# Fitting a minibinder to the charged face of a DUF2283 protein

The site on this bacterial DUF2283 domain-containing protein posed a problem of mixed chemistry. A small nonpolar patch on its strands lay among arginines, acidic side chains and serine-bearing loops, so a binder had to cover the patch while accommodating charges of both signs.

Target sequence: MGLRIGRHNFSYVTYDPSSDVIYAKRDSAPSARREPTPEDHVWLFDIDDRFHGVALMEPRERLERDGAVYLTLPSGEQERVAGVEFAVRTDQTFSP

Starting minibinder, 70 residues: GKKLILVFYKIKVSETESKYESVFLLAGELSSEENAKMAVAMEARIAYRRMGKPLDKPELEIISYKEFEN

The predicted pose of the binder on its target:
Amino acid sequence: MGLRIGRHNFSYVTYDPSSDVIYAKRDSAPSARREPTPEDHVWLFDIDDRFHGVALMEPRERLERDGAVYLTLPSGEQERVAGVEFAVRTDQTFSP
Amino acid sequence: GKKLILVFYKIKVSETESKYESVFLLAGELSSEENAKMAVAMEARIAYRRMGKPLDKPELEIISYKEFEN
């Protein structure tokens, strides 16, 4: 189970309900650098400076306020993130 | 090896109150002032929401840092 955002498939998904953050990575490698997205989410880069994940900030709050969560990918394309409703309701960690 | 950096910062938590706090970042996160402020801001945002005291884009100022080897 994971999150697909555009063409990216993130298999390592966790939700922290205490901070309201979804972390979604394509692998288990630690992130080494972060960058903000236009929506005030976070792009995660690994030690080789390759984009490998995202932190979706306050997804529950955004669903309540906006009805959806949007994320601009590093390519510049903005996607509506499917499956966020599931991730925040179940309070689950996903691993491959 | 990898370096951990203890970053000291001032964060405005209300109209009348600021606090001095610290957080560990990886050295790569200090590659520019913009990246460092973003990383600190993200960590503070996470921490304050955990405490039930959410902050919206808090004003912050990096004061100093201390390098450590791992």

Every structure and outcome described here was computed, and none was measured in a binding experiment.

In the starting model, the binder's second helix made most of the contacts. Its M42 lay on the nonpolar patch, its E43 paired with target R34, as did E29 from the first helix, and its R45, R49 and R50 reached acidic target residues. Each candidate was made from the best design so far and compared with it. Swaps always refer to binder positions.

## The second helix and the neighbouring strand

The first candidate combined L26A, at a second-strand leucine that grazed target S31 and A32, with M42H, at the methionine resting against target R34, V42 and M57. Predicted affinity fell sharply, and the binder could not be placed reliably. A polar, rigid imidazole may have suited the patch poorly, although the two swaps were not separated.

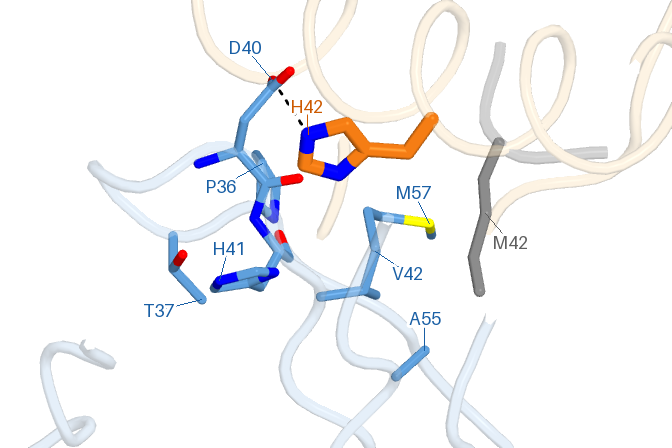
M42H near target V42, A55 and M57, with the old side chain in gray, the new one in orange and target residues in blue. Only one of the repeated predictions is pictured each time, with dashes for its possible hydrogen bonds; the text follows the consensus of the predictions, so the two can differ.

L26D changed the same lightly engaged leucine, while M38A shortened a second-helix methionine that lay against target R34, P36 and V42. The pair was predicted to strengthen binding and was carried forward. D26 had no lasting contact with the target, and A38 only brushed target R34 and P36. These thinner contacts did not explain the gain, though a smaller residue at 38 might have given the target arginine more room.

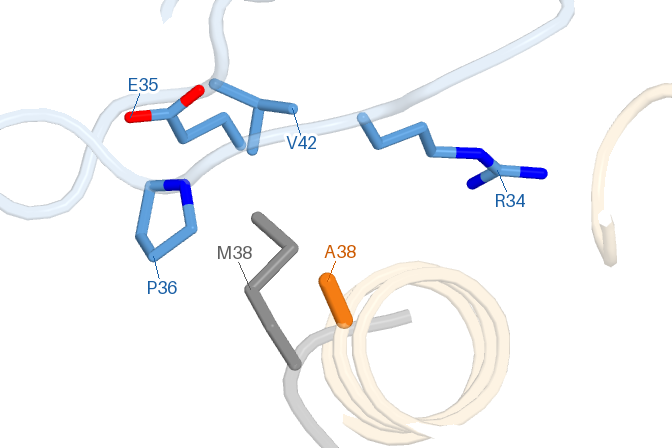
M38A beside target R34, P36 and V42.

Next came M42I and I46L. Binder M42 now touched target Y23 as well as R34, V42 and M57, and binder I46 leaned on target S19. The swaps were predicted to be severely damaging, leaving no dependable model of the complex. Both preserved nonpolar character, so shape was the likelier problem: isoleucine branches beside the backbone and lacks methionine's reach, while leucine carries its branch farther out than isoleucine.

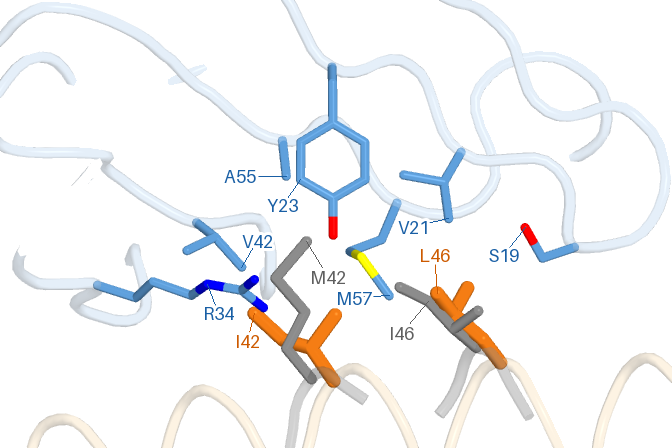
M42I and I46L with target S19, Y23, R34, V42 and M57.

## The first helix and the partners of target R34

I5A trimmed a first-strand residue with no persistent target contact, and G28I added a side chain where the first helix skimmed target A32 and R33. Predicted affinity rose greatly, and both swaps were kept. I28 settled against target P30 and A32, while binder E29 gained contact with target A32 and binder R45 nestled against target D40. Isoleucine plausibly filled empty space and steadied the helix relative to glycine, but I5A may have contributed from within the fold.

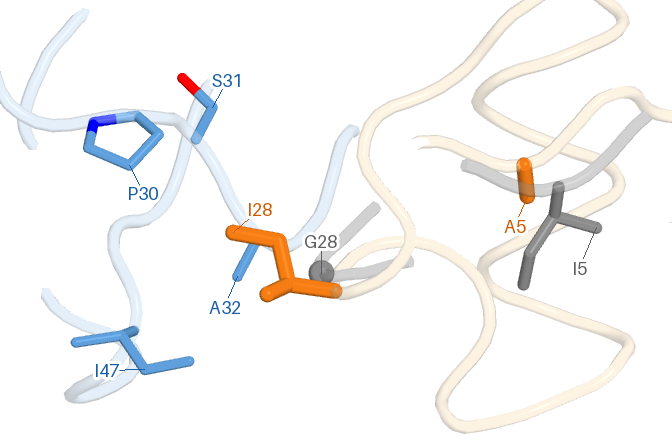
G28I and I5A, shown with target P30, S31, A32 and I47.

E43R reversed the charge of the glutamate paired with target R34. It came with R50K, at an arginine that formed a salt bridge to target D16, hydrogen-bonded to target S18 and touched target S19. Together they were predicted to destabilize the complex severely, and its geometry became uncertain. Arginine at 43 would be expected to repel target R34, and lysine at 50 would keep the charge but lose the broad hydrogen-bonding guanidinium group.

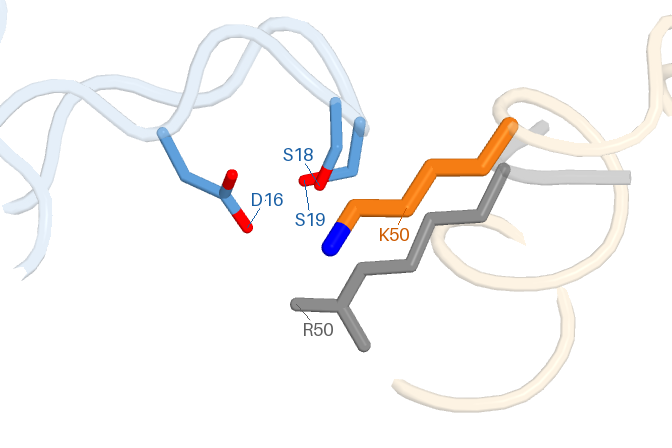
R50K laid onto the earlier design's pose, beside target D16, S18 and S19.

I28L altered the side chain lying on target P30 and A32, while E43K replaced the acidic partner of target R34. This candidate was predicted to weaken binding greatly and had no trustworthy placement. Turning an attractive charge pair into a repulsive one seemed the simplest explanation, with the effect of leucine unresolved.

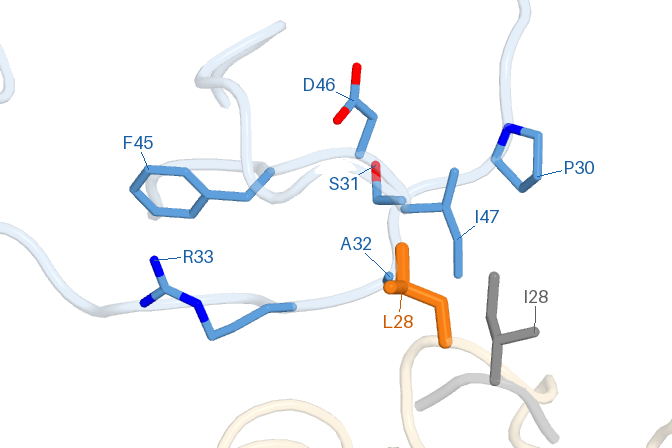
I28L superimposed on the earlier design's pose, near target P30, A32 and I47.

Binder A39 and E43 both contacted target R34, and A39L with E43L made both leucine. Predicted affinity fell, and the binder adopted a different orientation. L39 still met target R34, but L43 lay against target Y23 and M57. With the salt bridge gone, the helix may have moved to give its new leucine nonpolar company.

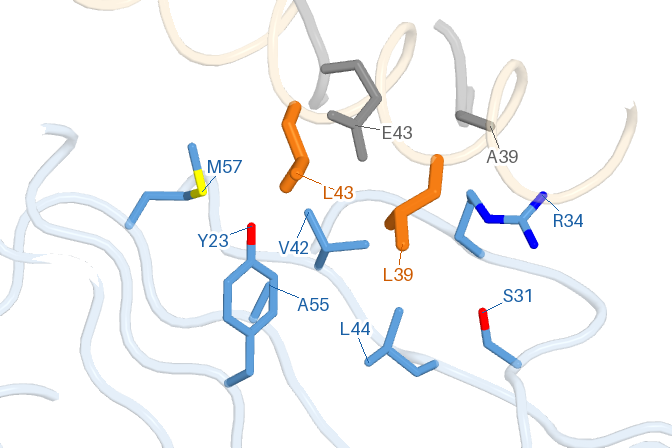
E43L and A39L among target Y23, R34, V42 and M57.

E43W put an indole in place of that glutamate, and K57R changed a binder loop lysine paired with target D40. The combination was predicted to be highly damaging. R57 retained the salt bridge and W43 found target Y23, but the binder shifted, separating its A39 from target R34 and its M42 from target M57. The aromatic contact apparently could not repay the lost charge pair and disturbed packing.

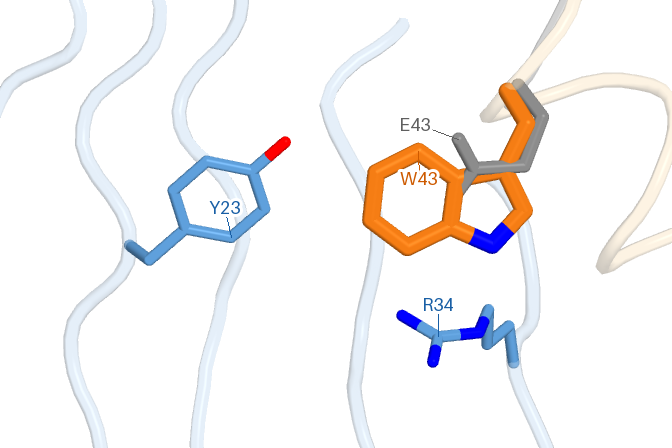
E43W with target Y23 and R34.

## The serine loop and the acidic rim

I46L changed the isoleucine beside target S19, and K53L replaced a loop lysine that had no regular partner on the target. The swaps were predicted to diminish binding steeply, and no reliable arrangement emerged. Both candidates containing L46 had now fared badly, suggesting a preference for isoleucine's shape, although each carried another swap.

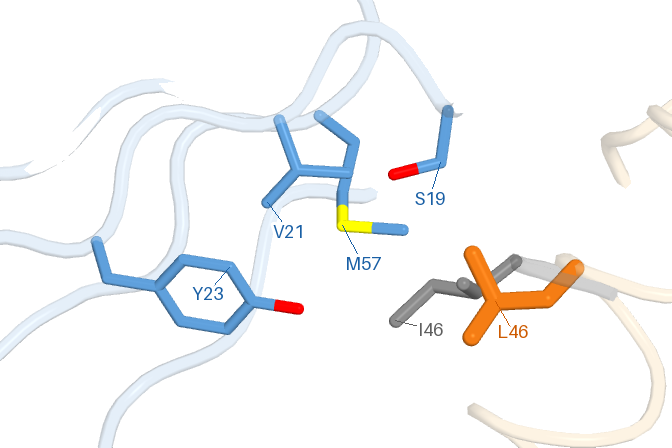
I46L overlaid on the earlier design's pose, near target S19, V21, Y23 and M57.

D26A removed a carboxylate that just reached target P30. Its companion, R49V, shortened an arginine that lay along target S19 and formed salt bridges with target E58 and E61. Predicted affinity dropped heavily, with the binder's position unresolved. Valine could neither reach nor neutralize those glutamates, and it is a poor helix former, so it was the likelier cause.

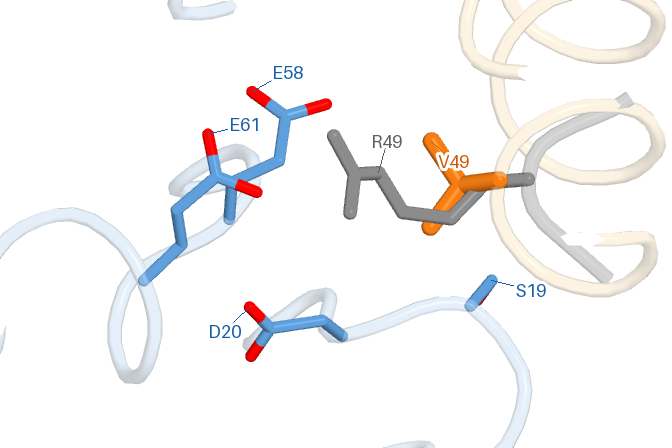
R49V laid onto the earlier design's pose, with target S19, E58 and E61.

Another candidate paired E43R, opposite target R34, with R45L. Binder R45 had hydrogen-bonded to the backbone of target D40, rested on target D40 and M57, and paired with target E58, albeit near the like charge of target R62. The swaps were predicted to destabilize the complex greatly, and no contacts could be assigned with confidence. Any relief from repulsion at 45 was probably outweighed by lost polar bonds and the charge reversal at 43.

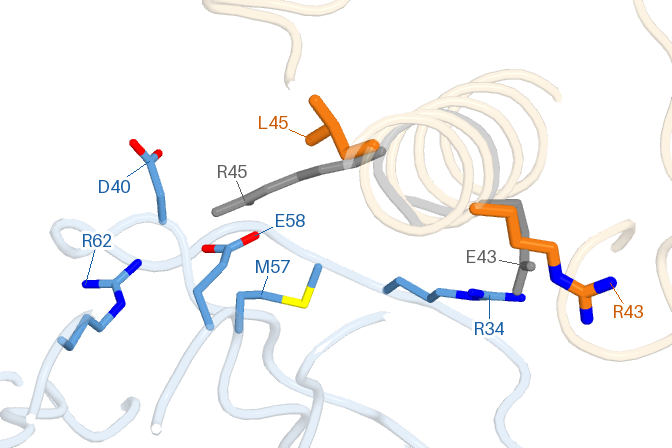
R45L and E43R placed on the earlier design's pose, with target R34, D40, M57, E58 and R62.

## Along the target strand from A32 to R34

I28N put an amide where isoleucine touched target P30 and A32, and K57H replaced the lysine paired with target D40. These swaps were predicted to be tolerated, with essentially no change, so the best design so far stood. N28 contacted target A32 and I47, while H57 lay against target D40 and hydrogen-bonded to it. Both positions seemed able to trade one contact for another, though opposing effects could have cancelled.

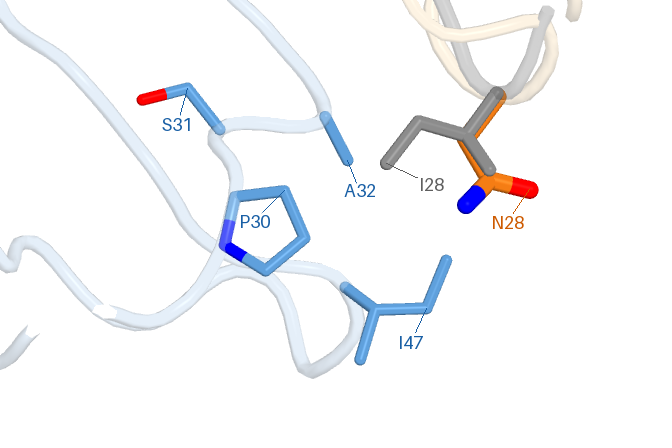
I28N beside target P30, A32 and I47.

I28S shrank the same isoleucine, and N35D charged a second-helix asparagine that lay against target R33. The pair was predicted to weaken binding markedly, and the binder found no well-defined position. An aspartate near an arginine looks attractive, so simple charge matching did not explain this. Serine may have been too small to maintain the packing, or aspartate costly to strip of water.

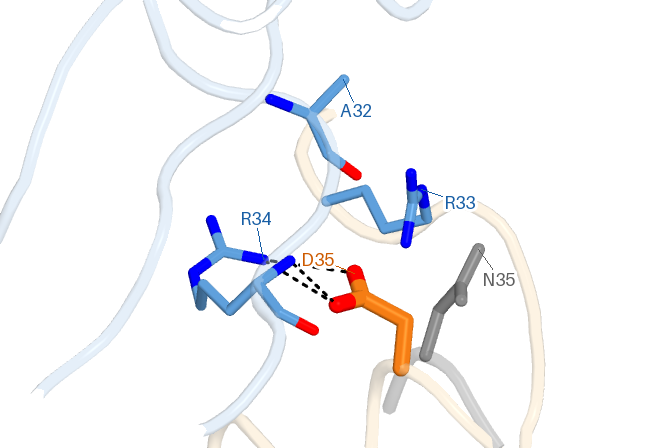
N35D next to target A32, R33 and R34.

M42I and E43R were then combined, changing both the methionine on target Y23, R34, V42 and M57 and the glutamate paired with target R34. Predicted affinity fell far below that of the best design so far, without a credible bound arrangement. Neither swap had been tried alone, but poorer packing beside a repulsive charge pair would fit their earlier results.

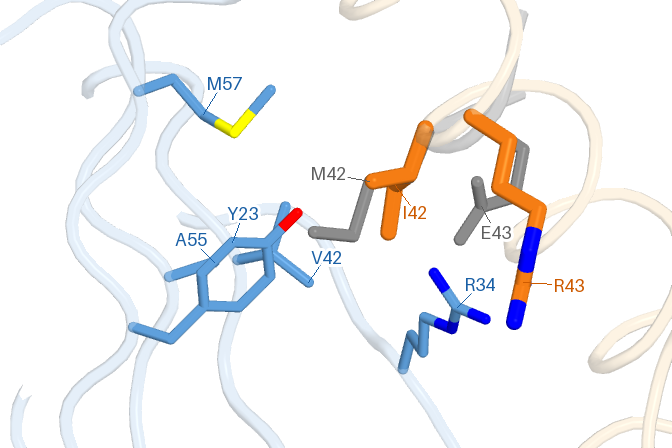
M42I and E43R overlaid on the earlier design's pose, with target Y23, R34, V42 and M57.

I28F and A39Y introduced rings where isoleucine met target P30 and A32 and alanine met target R34. They were predicted to be strongly damaging. F28 reached target A32 and I47, and Y39 stayed on target R34, but binder E29 lost its packing against target A32, as did binder E43 against target R34. The added bulk probably displaced these neighbours.

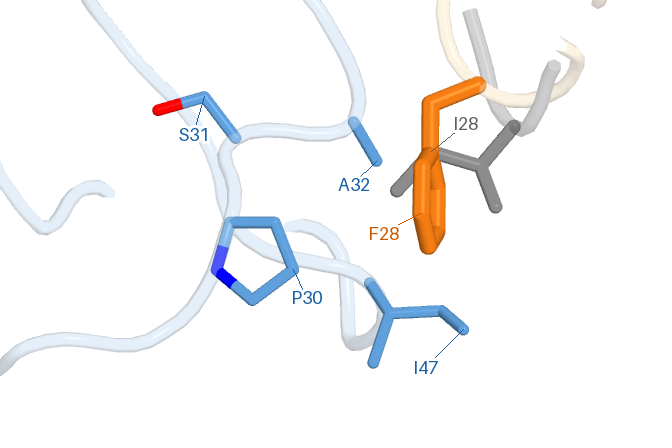
I28F near target P30, A32 and I47.

## The binder's arginines and second strand

D26N neutralized the aspartate at the fringe of target P30, while R45L removed the arginine engaging target D40, M57 and E58. This was predicted to diminish binding greatly, and the docking was uncertain. Because position 26 made so little contact and E43 was intact, the result pointed toward the polar bonds of R45, which leucine cannot make.

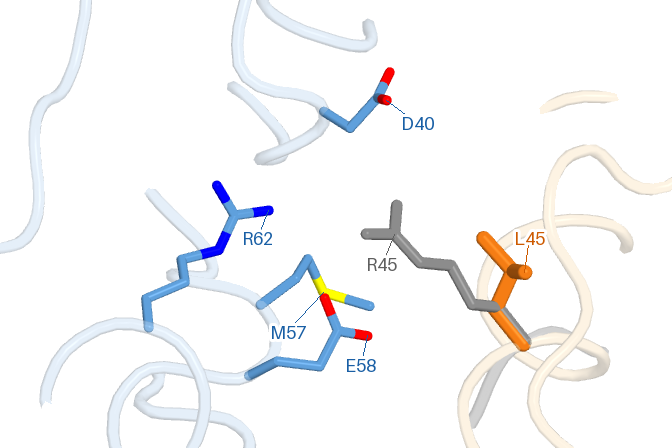
R45L superimposed on the earlier design's pose, beside target D40, M57, E58 and R62.

R49T and R50T replaced the arginine paired with target E58 and E61 and the one bonded to target D16 and S18. Predicted affinity plunged, and the model gave no firm placement. Threonine is polar but short and neutral, so this end of the helix presumably lost its hold on the acidic rim.

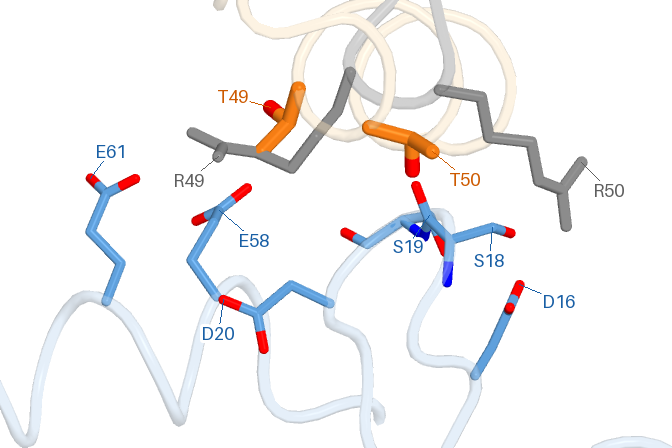
R49T and R50T laid onto the earlier design's pose, with target D16, S18, E58 and E61.

N35R changed the asparagine touching target R33, and R50E changed the arginine paired with target D16. The swaps were predicted to destabilize the complex drastically, leaving its structure in doubt. Each would set like charges side by side, and either could have accounted for the loss.

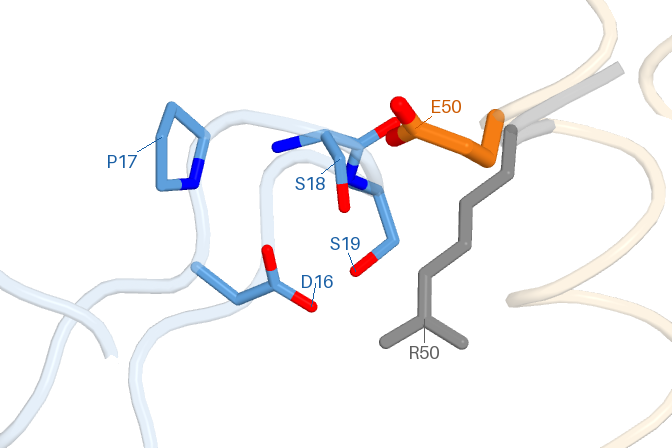
R50E placed on the earlier design's pose, near target D16, S18 and S19.

On the second strand, F24I replaced a phenylalanine without sustained target contact, and D26L restored the starting leucine where aspartate grazed target P30. The pair was predicted to be advantageous and was kept. I24 made no consistent contact, and L26 only brushed target P30 and S31. Binder I28 lost its packing against target P30, as did binder R45 against target D40, though its backbone hydrogen bond remained. The contacts did not explain the gain; it may have arisen within the binder, since isoleucine favors strands and aspartate generally does not.

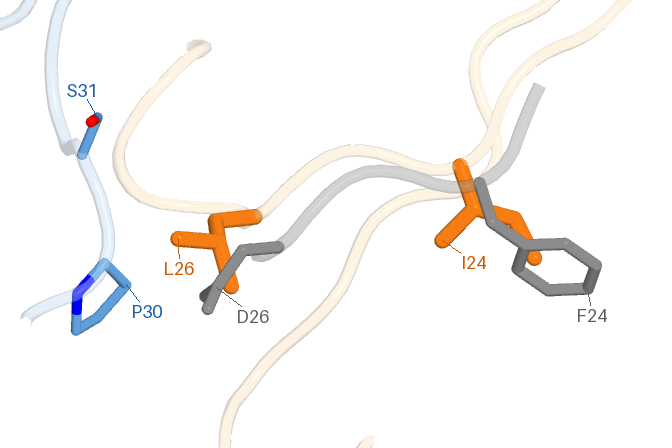
D26L and F24I, shown with target P30 and S31.

## The whole interface

That candidate was the best overall. It differed from the start by I5A, F24I, G28I and M38A, had a confidently modelled interface, and was predicted to bind far more strongly.

Final sequence: GKKLALVFYKIKVSETESKYESVILLAIELSSEENAKAAVAMEARIAYRRMGKPLDKPELEIISYKEFEN

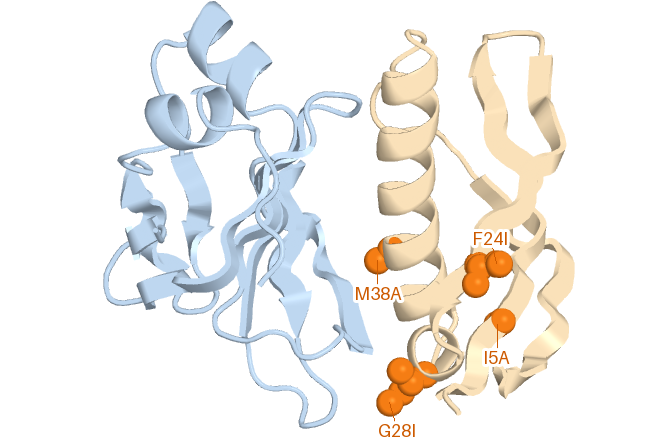
The final complex, with the target in pale blue, the binder in pale orange and side chains that differ from the start as orange spheres.

Because swaps came in pairs, the preferences of single positions remain inferences. The predictions favored a binder helix with a flexible, nonpolar M42 over target Y23, V42 and M57, and an acidic E43 joining E29 around target R34. Farther along, they favored I46 against target S19 and long, positive side chains at the acidic rim: R45 for target E58 and the D40 backbone, R49 for target E58 and E61, and R50 for target D16 and S18.

Around that core, they favored small alanines at binder positions 38 and 39, a neutral N35 beside target R33, and a medium-sized residue at 28 against target A32 and I47. Isoleucine served there, and asparagine was tolerated alongside histidine at binder position 57, which kept a polar bond to target D40. The changes to avoid, on these predictions, were positive or bulky nonpolar residues at 43, shorter replacements for the rim arginines, altered shapes at 42 and 46, charge at 35, and aromatic bulk at 28 and 39 together.